# Shaping a minibinder against a putative Se/S carrier-like protein

The target is a putative Se/S carrier protein-like domain-containing protein from Clostridiaceae, possibly represented here by a single domain. Its site consists of an exposed β-strand edge, the neighboring sheet surface and a nearby helix.

Target sequence: MVSNSIIVVFNSKNHAFHLEKVLKENEYKPNLYNAPGYLSKSCSMAIKIDESAYDFIVKKISSNKLDVYRIYKVCYKNNEKIYMVLKKYK

Starting binder, 87 residues: HIVRRLIIKKLGGKRYLIVNRYEDGTINYIYVYRVTKNSDGSIILEMQESVPGGQQQQQEEEEEYEEEDEDFTPEQLEAIAEAVANQ

A model of the two together, with the target as the first chain:
Amino acid sequence: MVSNSIIVVFNSKNHAFHLEKVLKENEYKPNLYNAPGYLSKSCSMAIKIDESAYDFIVKKISSNKLDVYRIYKVCYKNNEKIYMVLKKYK
Amino acid sequence: HIVRRLIIKKLGGKRYLIVNRYEDGTINYIYVYRVTKNSDGSIILEMQESVPGGQQQQQEEEEEYEEEDEDFTPEQLEAIAEAVANQ
Repeated sequence: MVSNSIIVVFNSKNHAFHLEKVLKENEYKPNLYNAPGYLSKSCSMAIKIDESAYDFIVKKISSNKLDVYRIYKVCYKNNEKIYMVLKKYK
Repeated sequence: HIVRRLIIKKLGGKRYLIVNRYEDGTINYIYVYRVTKNSDGSIILEMQESVPGGQQQQQEEEEEYEEEDEDFTPEQLEAIAEAVANQ
């Protein structure tokens, strides 16, 4: 069963590495990668992860004051790749 | 059991109006989305505003900023409407 992914796009590489570590420590399965430039503002470092991690990630961004640009949801409809903006920061 | 109808209309620039109607004509939602086509053909959807369903009166003023819709095929517009409906 395929679920949707979310992409957390950072403004800081170090904050991406930090969240990846926290996610792994909490039994999530993040994938660190370079997002396409059109998803990013100043930095293309991103985390792709199952959408079930969304609430945890939002809480950690807030509590650790992580420098996040946006969170997208990745959807595929009729062979179209769609990024839905779920949350905007700064 | 109510069948939903989806209408998508370009408003000007990258803004699109997405309307969902129940079979009885009641409006479920009206959204304005900013829709961007990326260089690789993928699409970004960003909600700009929503109007709660059940609105009885429409403004008589039409704010149609019709531009040629050459950036999206009918299949792409359908995919956009489905993504919005399933959010």

Initially, the binder's fourth strand pairs with the target's edge, as binder Ile43 and Leu45 form backbone hydrogen bonds with target Lys81, Tyr83 and Val85. Binder Asn38, Asp40 and Ser42 gather around Tyr38 on the target's helix, while the binder's own helix lies against target Lys77, Glu80 and Ile82.

All structures and binding effects here, however believable, are computed predictions rather than measurements. Each candidate is made from, and compared with, the best design so far, called the reference.

## Candidate 1

Mutating binder valine 32 to isoleucine, glutamine 59 to leucine and alanine 83 to valine leaves the ranking about the same. Positions 32 and 59 make no lasting contact with the target. On the binder's helix, Ala83 touches target Ile82, and the larger valine also reaches Cys75 and Met84. This broader hydrophobic contact brings no evident gain, and the starting design remains the reference.

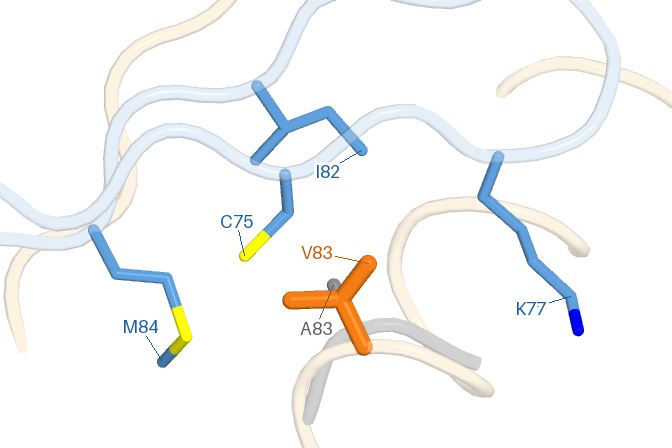
Binder alanine 83 (gray) to valine (orange), with target Cys75, Lys77, Ile82 and Met84 in blue. In every panel, a dashed line is a polar contact in that particular model; the text goes by what most predictions agree on, which may be fewer bonds.

## Candidate 2

With asparagine 38 changed to phenylalanine and leucine 45 to methionine, the binder ranks worse. Binder Phe38 rests against target Tyr38, as the asparagine does. On the pairing strand, Met45 keeps the backbone bonds and the contact with target Ile82 but loses leucine's contact with Met84. A flexible methionine may fit less snugly, though either mutation could be responsible.

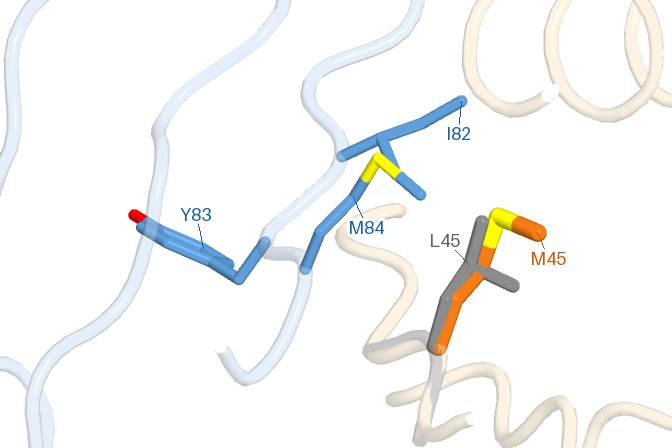
Binder leucine 45 to methionine, beside target Ile82, Tyr83 and Met84.

## Candidate 3

Changing binder leucine 45 to histidine and glutamate 82 to alanine is predicted to be very harmful. No reliable model of the complex emerges, so only the old contacts offer clues. Glu82 merely grazes target Lys77, whereas Leu45 lies against target Ile82 and Met84, a nonpolar surface that probably suits a polar ring poorly.

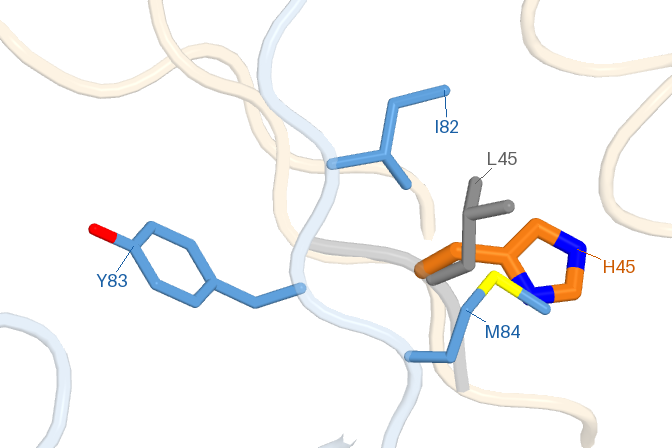
Binder leucine 45 to histidine, with target Ile82, Tyr83 and Met84.

## Candidate 4

The binder with isoleucine 44 mutated to valine and glutamate 82 to aspartate ranks better. On the pairing strand, Val44 keeps its contact with target Tyr83 but no longer reaches Leu39. On the helix, Asp82 settles against target Lys77, which glutamate only brushes. Binder Tyr33, Ile43 and Glu75 also gain contacts with target Met84, Ile82 and Asn78, respectively.

The shorter acid may seat the helix more closely, but neither mutation is tested alone. Both are carried forward in the new reference.

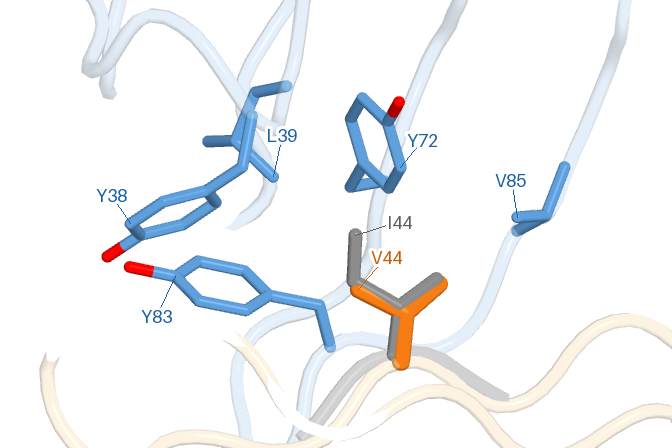
Binder isoleucine 44 to valine, among target Tyr38, Leu39, Tyr72, Tyr83 and Val85.

## Candidate 5

Together, binder serine 42 to alanine and glutamine 76 to methionine are predicted to be harmful. Lacking a hydroxyl, Ala42 still touches target Tyr38 and Tyr83 but loses the hydrogen bond to Tyr38 and the contact with Lys81. Met76, like glutamine, lies against target Glu80. The missing hydrogen bond is a plausible cause, although a nonpolar side chain beside that acid could contribute.

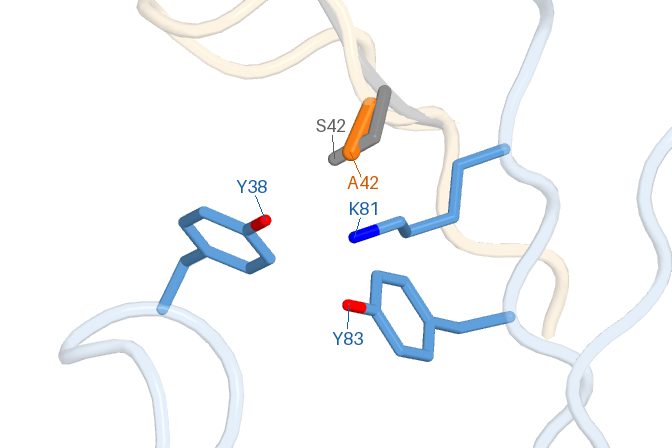
Binder serine 42 to alanine, near target Tyr38, Lys81 and Tyr83.

## Candidate 6

This candidate changes binder aspartate 40 to lysine, alanine 79 to valine and isoleucine 80 to leucine, and it ranks far worse. Its placement on the target is uncertain. In the reference, Asp40 hydrogen-bonds to target Tyr38, Ala79 nestles against target Lys77, Glu80 and Ile82, and Ile80 skims that same isoleucine. Reversing the loop's charge or crowding the helix face could each upset the fit.

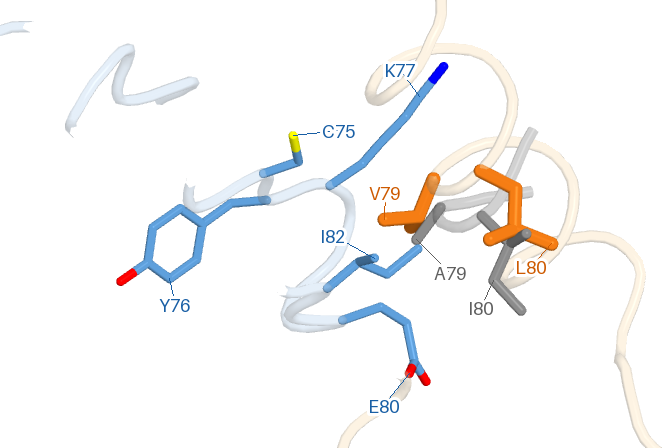
Binder alanine 79 to valine and isoleucine 80 to leucine, with target Cys75, Lys77, Glu80 and Ile82.

## Candidate 7

Mutating binder valine 35 to isoleucine, leucine 45 to alanine and alanine 83 to valine is predicted to be helpful. Position 35 has no persistent target contact. Ala45 gives up leucine's packing against target Ile82 and Met84 while preserving the backbone pairing. Val83 covers target Cys75, Ile82 and Met84, which Ala83 also reaches in the current reference.

Elsewhere, binder Asp82 gains a salt bridge to target Lys77, binder Val84 meets target Met84, and binder Gln87 hydrogen-bonds to target Lys73. Binder Glu75 and Glu78 lose contacts around target Lys77 and Asn78. Perhaps a smaller strand residue lets the helix's end draw closer, though no single mutation can be credited. All three enter the new reference.

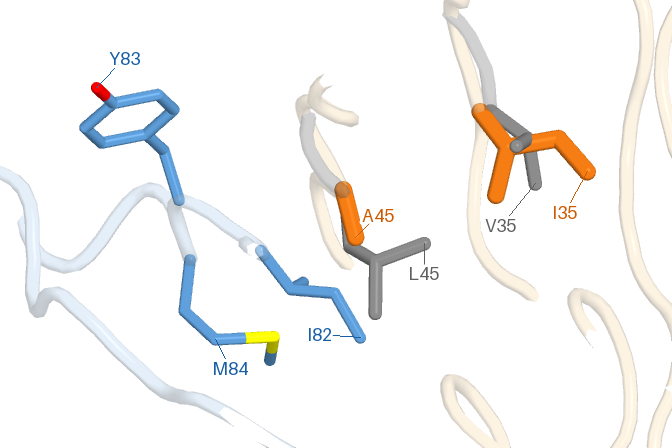
Binder leucine 45 to alanine and valine 35 to isoleucine, with target Ile82, Tyr83 and Met84.

## Candidate 8

Binder glutamate 23 to lysine, combined with valine 44 to isoleucine, is predicted to be harmless. Position 23, on the second strand, does not engage the target. Ile44 regains target Leu39 alongside Tyr83, yet the ranking hardly moves, suggesting that this extra reach matters little. The reference keeps Glu23 and Val44.

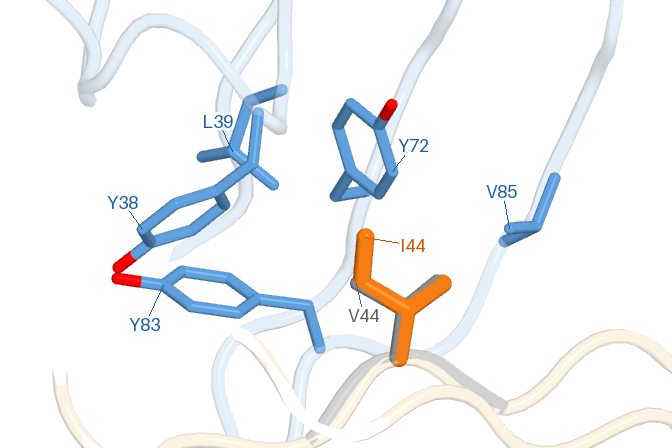
Binder valine 44 to isoleucine, near target Leu39, Tyr72 and Tyr83.

## Candidate 9

When tyrosine 33 is changed to leucine and valine 44 to tryptophan, the binder ranks far worse. On the third strand, Leu33 loses tyrosine's contact with target Met84. Trp44 leaves target Tyr83 for Tyr72 and Val85, hydrogen-bonding to Tyr72. Meanwhile, the hydrogen bonds from binder Ser42 to target Tyr38 and from binder Gln87 to target Lys73 disappear. The bulky indole may displace the binder, although losing the ring at position 33 could also be costly.

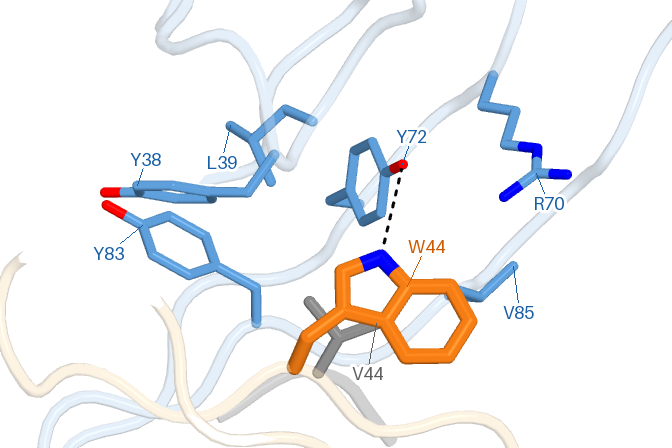
Binder valine 44 to tryptophan, among target Tyr38, Leu39, Tyr72, Tyr83 and Val85.

## Candidate 10

The combination of binder aspartate 40 to glutamate, isoleucine 43 to tyrosine and isoleucine 80 to tyrosine is predicted to be very harmful. It yields no trustworthy bound structure. In the reference, both isoleucines border target Ile82, with Ile43 also pairing to the target's backbone. Aromatic rings may overfill this junction, and the longer acid may disturb the loop beside target Tyr38.

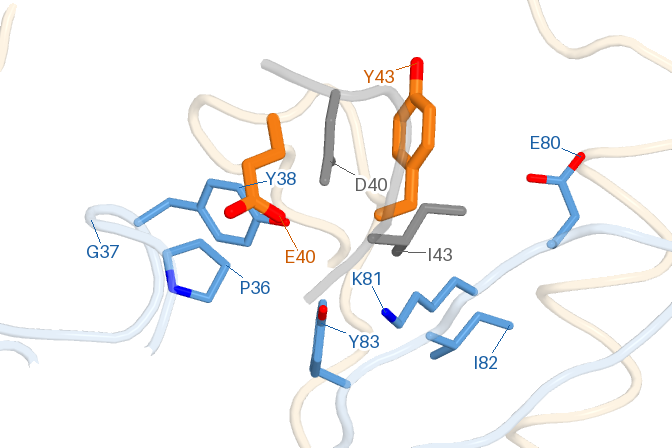
Binder isoleucine 43 to tyrosine and aspartate 40 to glutamate, overlaid on the reference's pose near target Tyr38, Lys81, Ile82 and Tyr83.

## Candidate 11

Changing binder valine 44 to isoleucine and glutamate 63 to leucine makes no appreciable difference to the ranking. Ile44 again adds contact with target Leu39, while loop position 63 stays out of the interface. Either β-branched residue seems to suit position 44, and the reference stands.

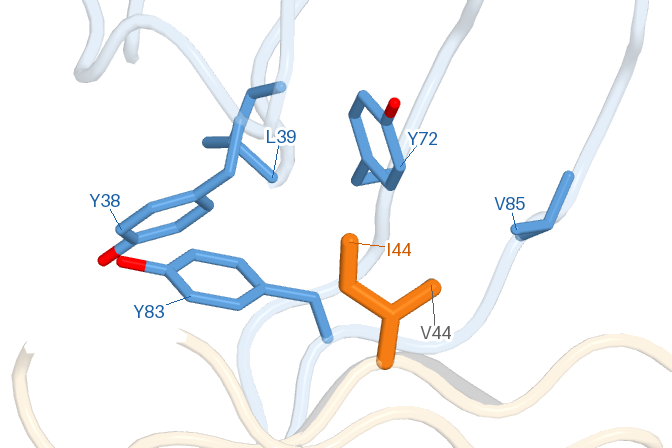
Binder valine 44 to isoleucine, beside target Leu39, Tyr83 and Val85.

## Candidate 12

A binder carrying serine 39 to glutamate, serine 42 to arginine and isoleucine 43 to valine ranks far worse. Glu39 loses serine's faint touch on target Tyr38. Arg42 forfeits the hydrogen bond to that tyrosine and brings positive charge near target Lys81, and binder Asp40 lets go of Tyr38 too. Val43 retains backbone pairing with target Tyr83 but not Lys81. Bulk and charge repulsion may be prying this end of the strand loose.

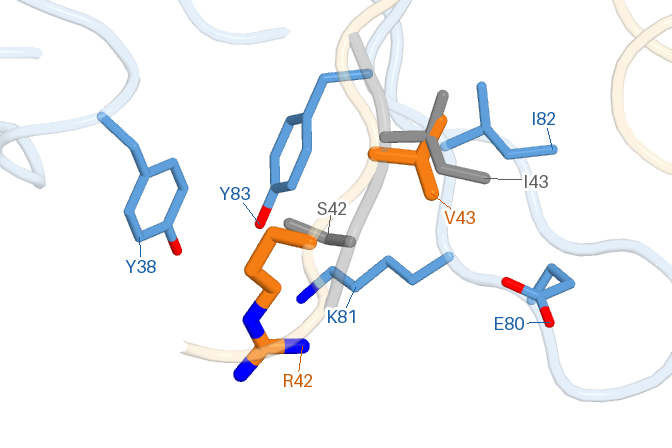
Binder isoleucine 43 to valine and serine 42 to arginine, with target Tyr38, Lys81, Ile82 and Tyr83.

## Candidate 13

Mutating binder serine 42 to glutamate, glutamine 76 to tyrosine and isoleucine 80 to valine is predicted to be severely harmful. The binder cannot be placed with confidence. An acid might seem a good partner for target Lys81, but glutamate may be too long for serine's niche beside target Tyr38. The helix mutations, near target Glu80 and Ile82, may share the blame.

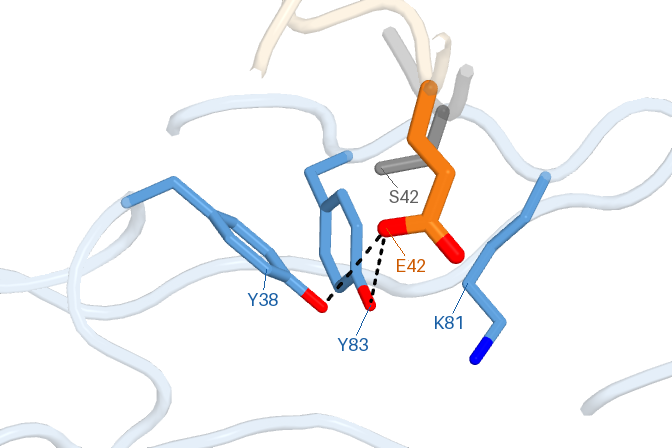
Binder serine 42 to glutamate, near target Tyr38, Lys81 and Tyr83.

## Candidate 14

With isoleucine 27 changed to proline and valine 44 to isoleucine, the binder ranks about level with the reference, which is retained. Ile44 once more spans target Leu39 and Tyr83. Proline often disrupts strands, but at position 27, on the third strand and outside the interface, it carries no apparent penalty.

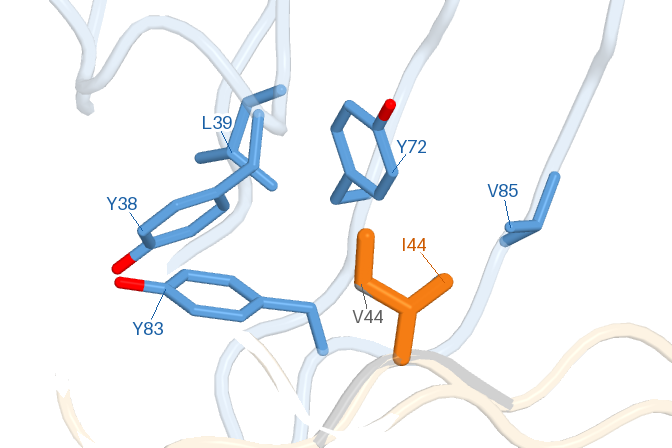
Binder valine 44 to isoleucine, with target Tyr38, Leu39 and Tyr83.

## Candidate 15

Pairing binder serine 42 to arginine with alanine 45 to methionine gives a candidate that ranks far worse. Arg42 again approaches the like charge of target Lys81, and neither it nor binder Asp40 hydrogen-bonds to target Tyr38. Met45 reaches target Ile82, but binder Val84 loses target Met84. The resemblance to candidate 12 implicates arginine without clearing methionine.

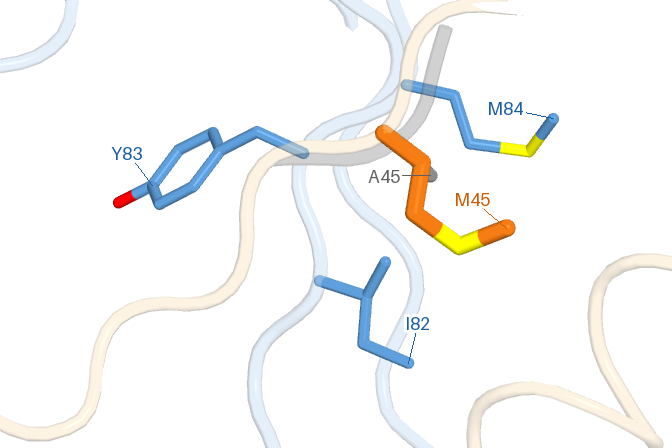
Binder alanine 45 to methionine, beside target Ile82, Tyr83 and Met84.

## Candidate 16

Binder serine 42 to threonine and alanine 45 to leucine are jointly predicted to be harmful. Despite its hydroxyl, Thr42 lacks serine's hydrogen bond to target Tyr38. Leu45 recovers its packing against target Ile82 and Met84, while binder Val84 loses Met84 and binder Gln87 loses its hydrogen bond to target Lys73. A large residue at position 45 may therefore compete with the helix's end for the same surface.

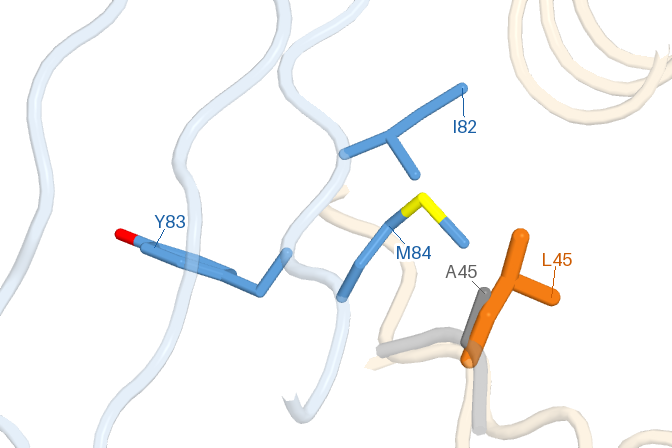
Binder alanine 45 to leucine, with target Ile82, Tyr83 and Met84.

## Candidate 17

After mutation of aspartate 40 to glutamate and isoleucine 80 to leucine, the binder ranks far worse. Glu40 keeps the hydrogen bond to target Tyr38, adding another to Tyr83 and a salt bridge to Lys81, and Leu80 sits more fully against target Ile82. However, binder Ser42 loses its bond to target Tyr38, and binder Val84 parts from target Met84. These losses may outweigh the gains, but the contacts do not readily explain so large a drop.

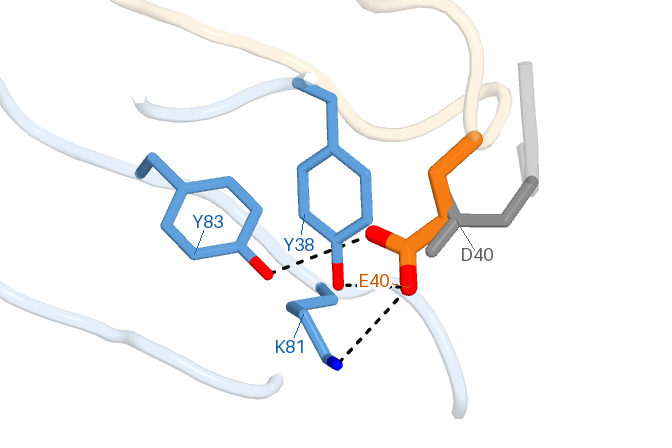
Binder aspartate 40 to glutamate, near target Tyr38, Lys81 and Tyr83.

## Candidate 18

Changing binder glutamate 46 to aspartate and proline 52 to leucine is predicted to be harmful. On the pairing strand, Asp46 still touches target Val85 and forms the salt bridge to Lys88, but no longer packs against that lysine. Glutamate's extra methylene may supply useful contact. Alternatively, removing Pro52 may loosen a binder loop outside the interface.

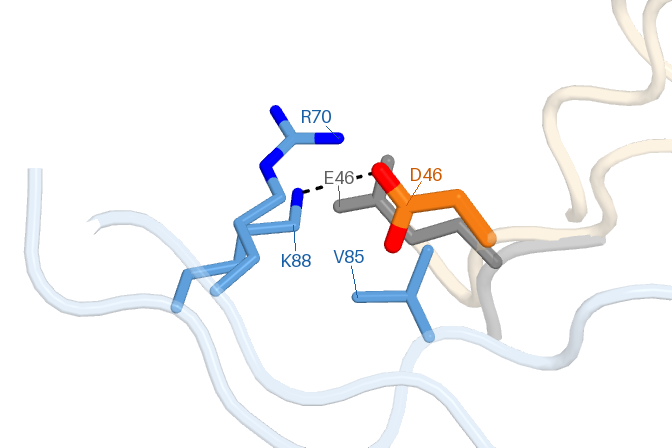
Binder glutamate 46 to aspartate, with target Arg70, Val85 and Lys88.

## Candidate 19

The binder with glutamine 76 mutated to aspartate and aspartate 82 to serine ranks far worse. Asp76 replaces a neutral contact with a negative charge beside target Glu80, and Ser82 touches target Lys77 without the salt bridge. Binder Gln87 also loses its hydrogen bond to target Lys73. Both mutations plausibly spoil the charge match along the helix.

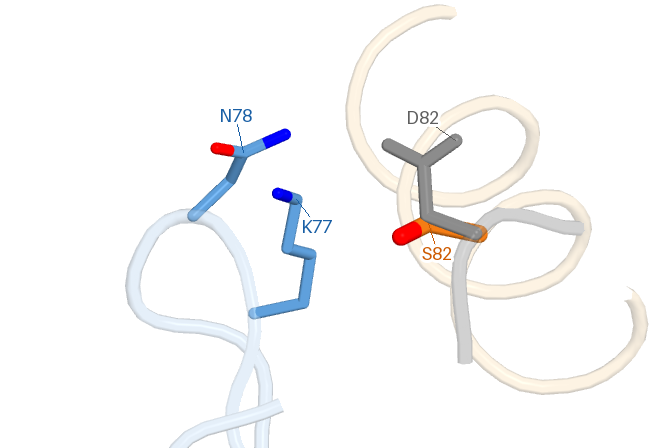
Binder aspartate 82 to serine, beside target Lys77 and Asn78.

## The resulting design

Candidate 7 is the best design overall, ranking better than the start with a confidently predicted interface. It carries valine 35 to isoleucine, isoleucine 44 to valine, leucine 45 to alanine, glutamate 82 to aspartate and alanine 83 to valine.

Final sequence: HIVRRLIIKKLGGKRYLIVNRYEDGTINYIYVYRITKNSDGSIVAEMQESVPGGQQQQQEEEEEYEEEDEDFTPEQLEAIADVVANQ

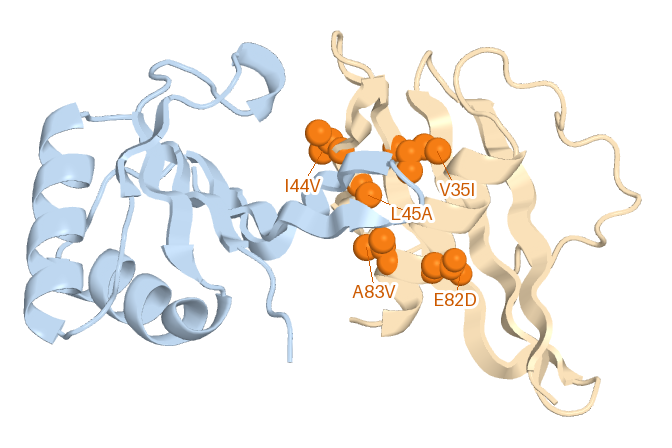
The whole final complex, with the target pale blue, the binder pale orange and side chains that differ from the start as orange spheres.

## What this target wants from a binder

The predictions favor a strand that pairs with target Lys81, Tyr83 and Val85 through the backbone of binder positions 43 and 45. Side-chain preferences are inferences, since every candidate combines mutations. Along this strand, they point to isoleucine at 43, valine or isoleucine at 44, a small alanine at 45 when valine occupies 83, and glutamate at 46 to meet target Lys88.

Around target Tyr38, the favored binder residues are short and polar: Asp40 and Ser42, each making a hydrogen bond. Every candidate that alters either ranks worse.

The target's Cys75, Ile82 and Met84 form a hydrophobic patch, covered in the best model by binder Tyr33, Ile43, Val83 and Val84. At its rim, the predictions favor a neutral Gln76 beside target Glu80, a compact Ala79, an acidic Asp82 facing target Lys77, and Gln87 reaching target Lys73. Binder Ile80 seems worth keeping despite its slight contact, as all candidates replacing it rank far worse.

The predictions argue against large aromatics on the pairing strand, histidine or methionine at 45, longer side chains at 40 and 42, and like charges beside target Glu80 or Lys81. Added contacts are not expected to strengthen binding when they come at the expense of the hydrogen bonds to target Tyr38.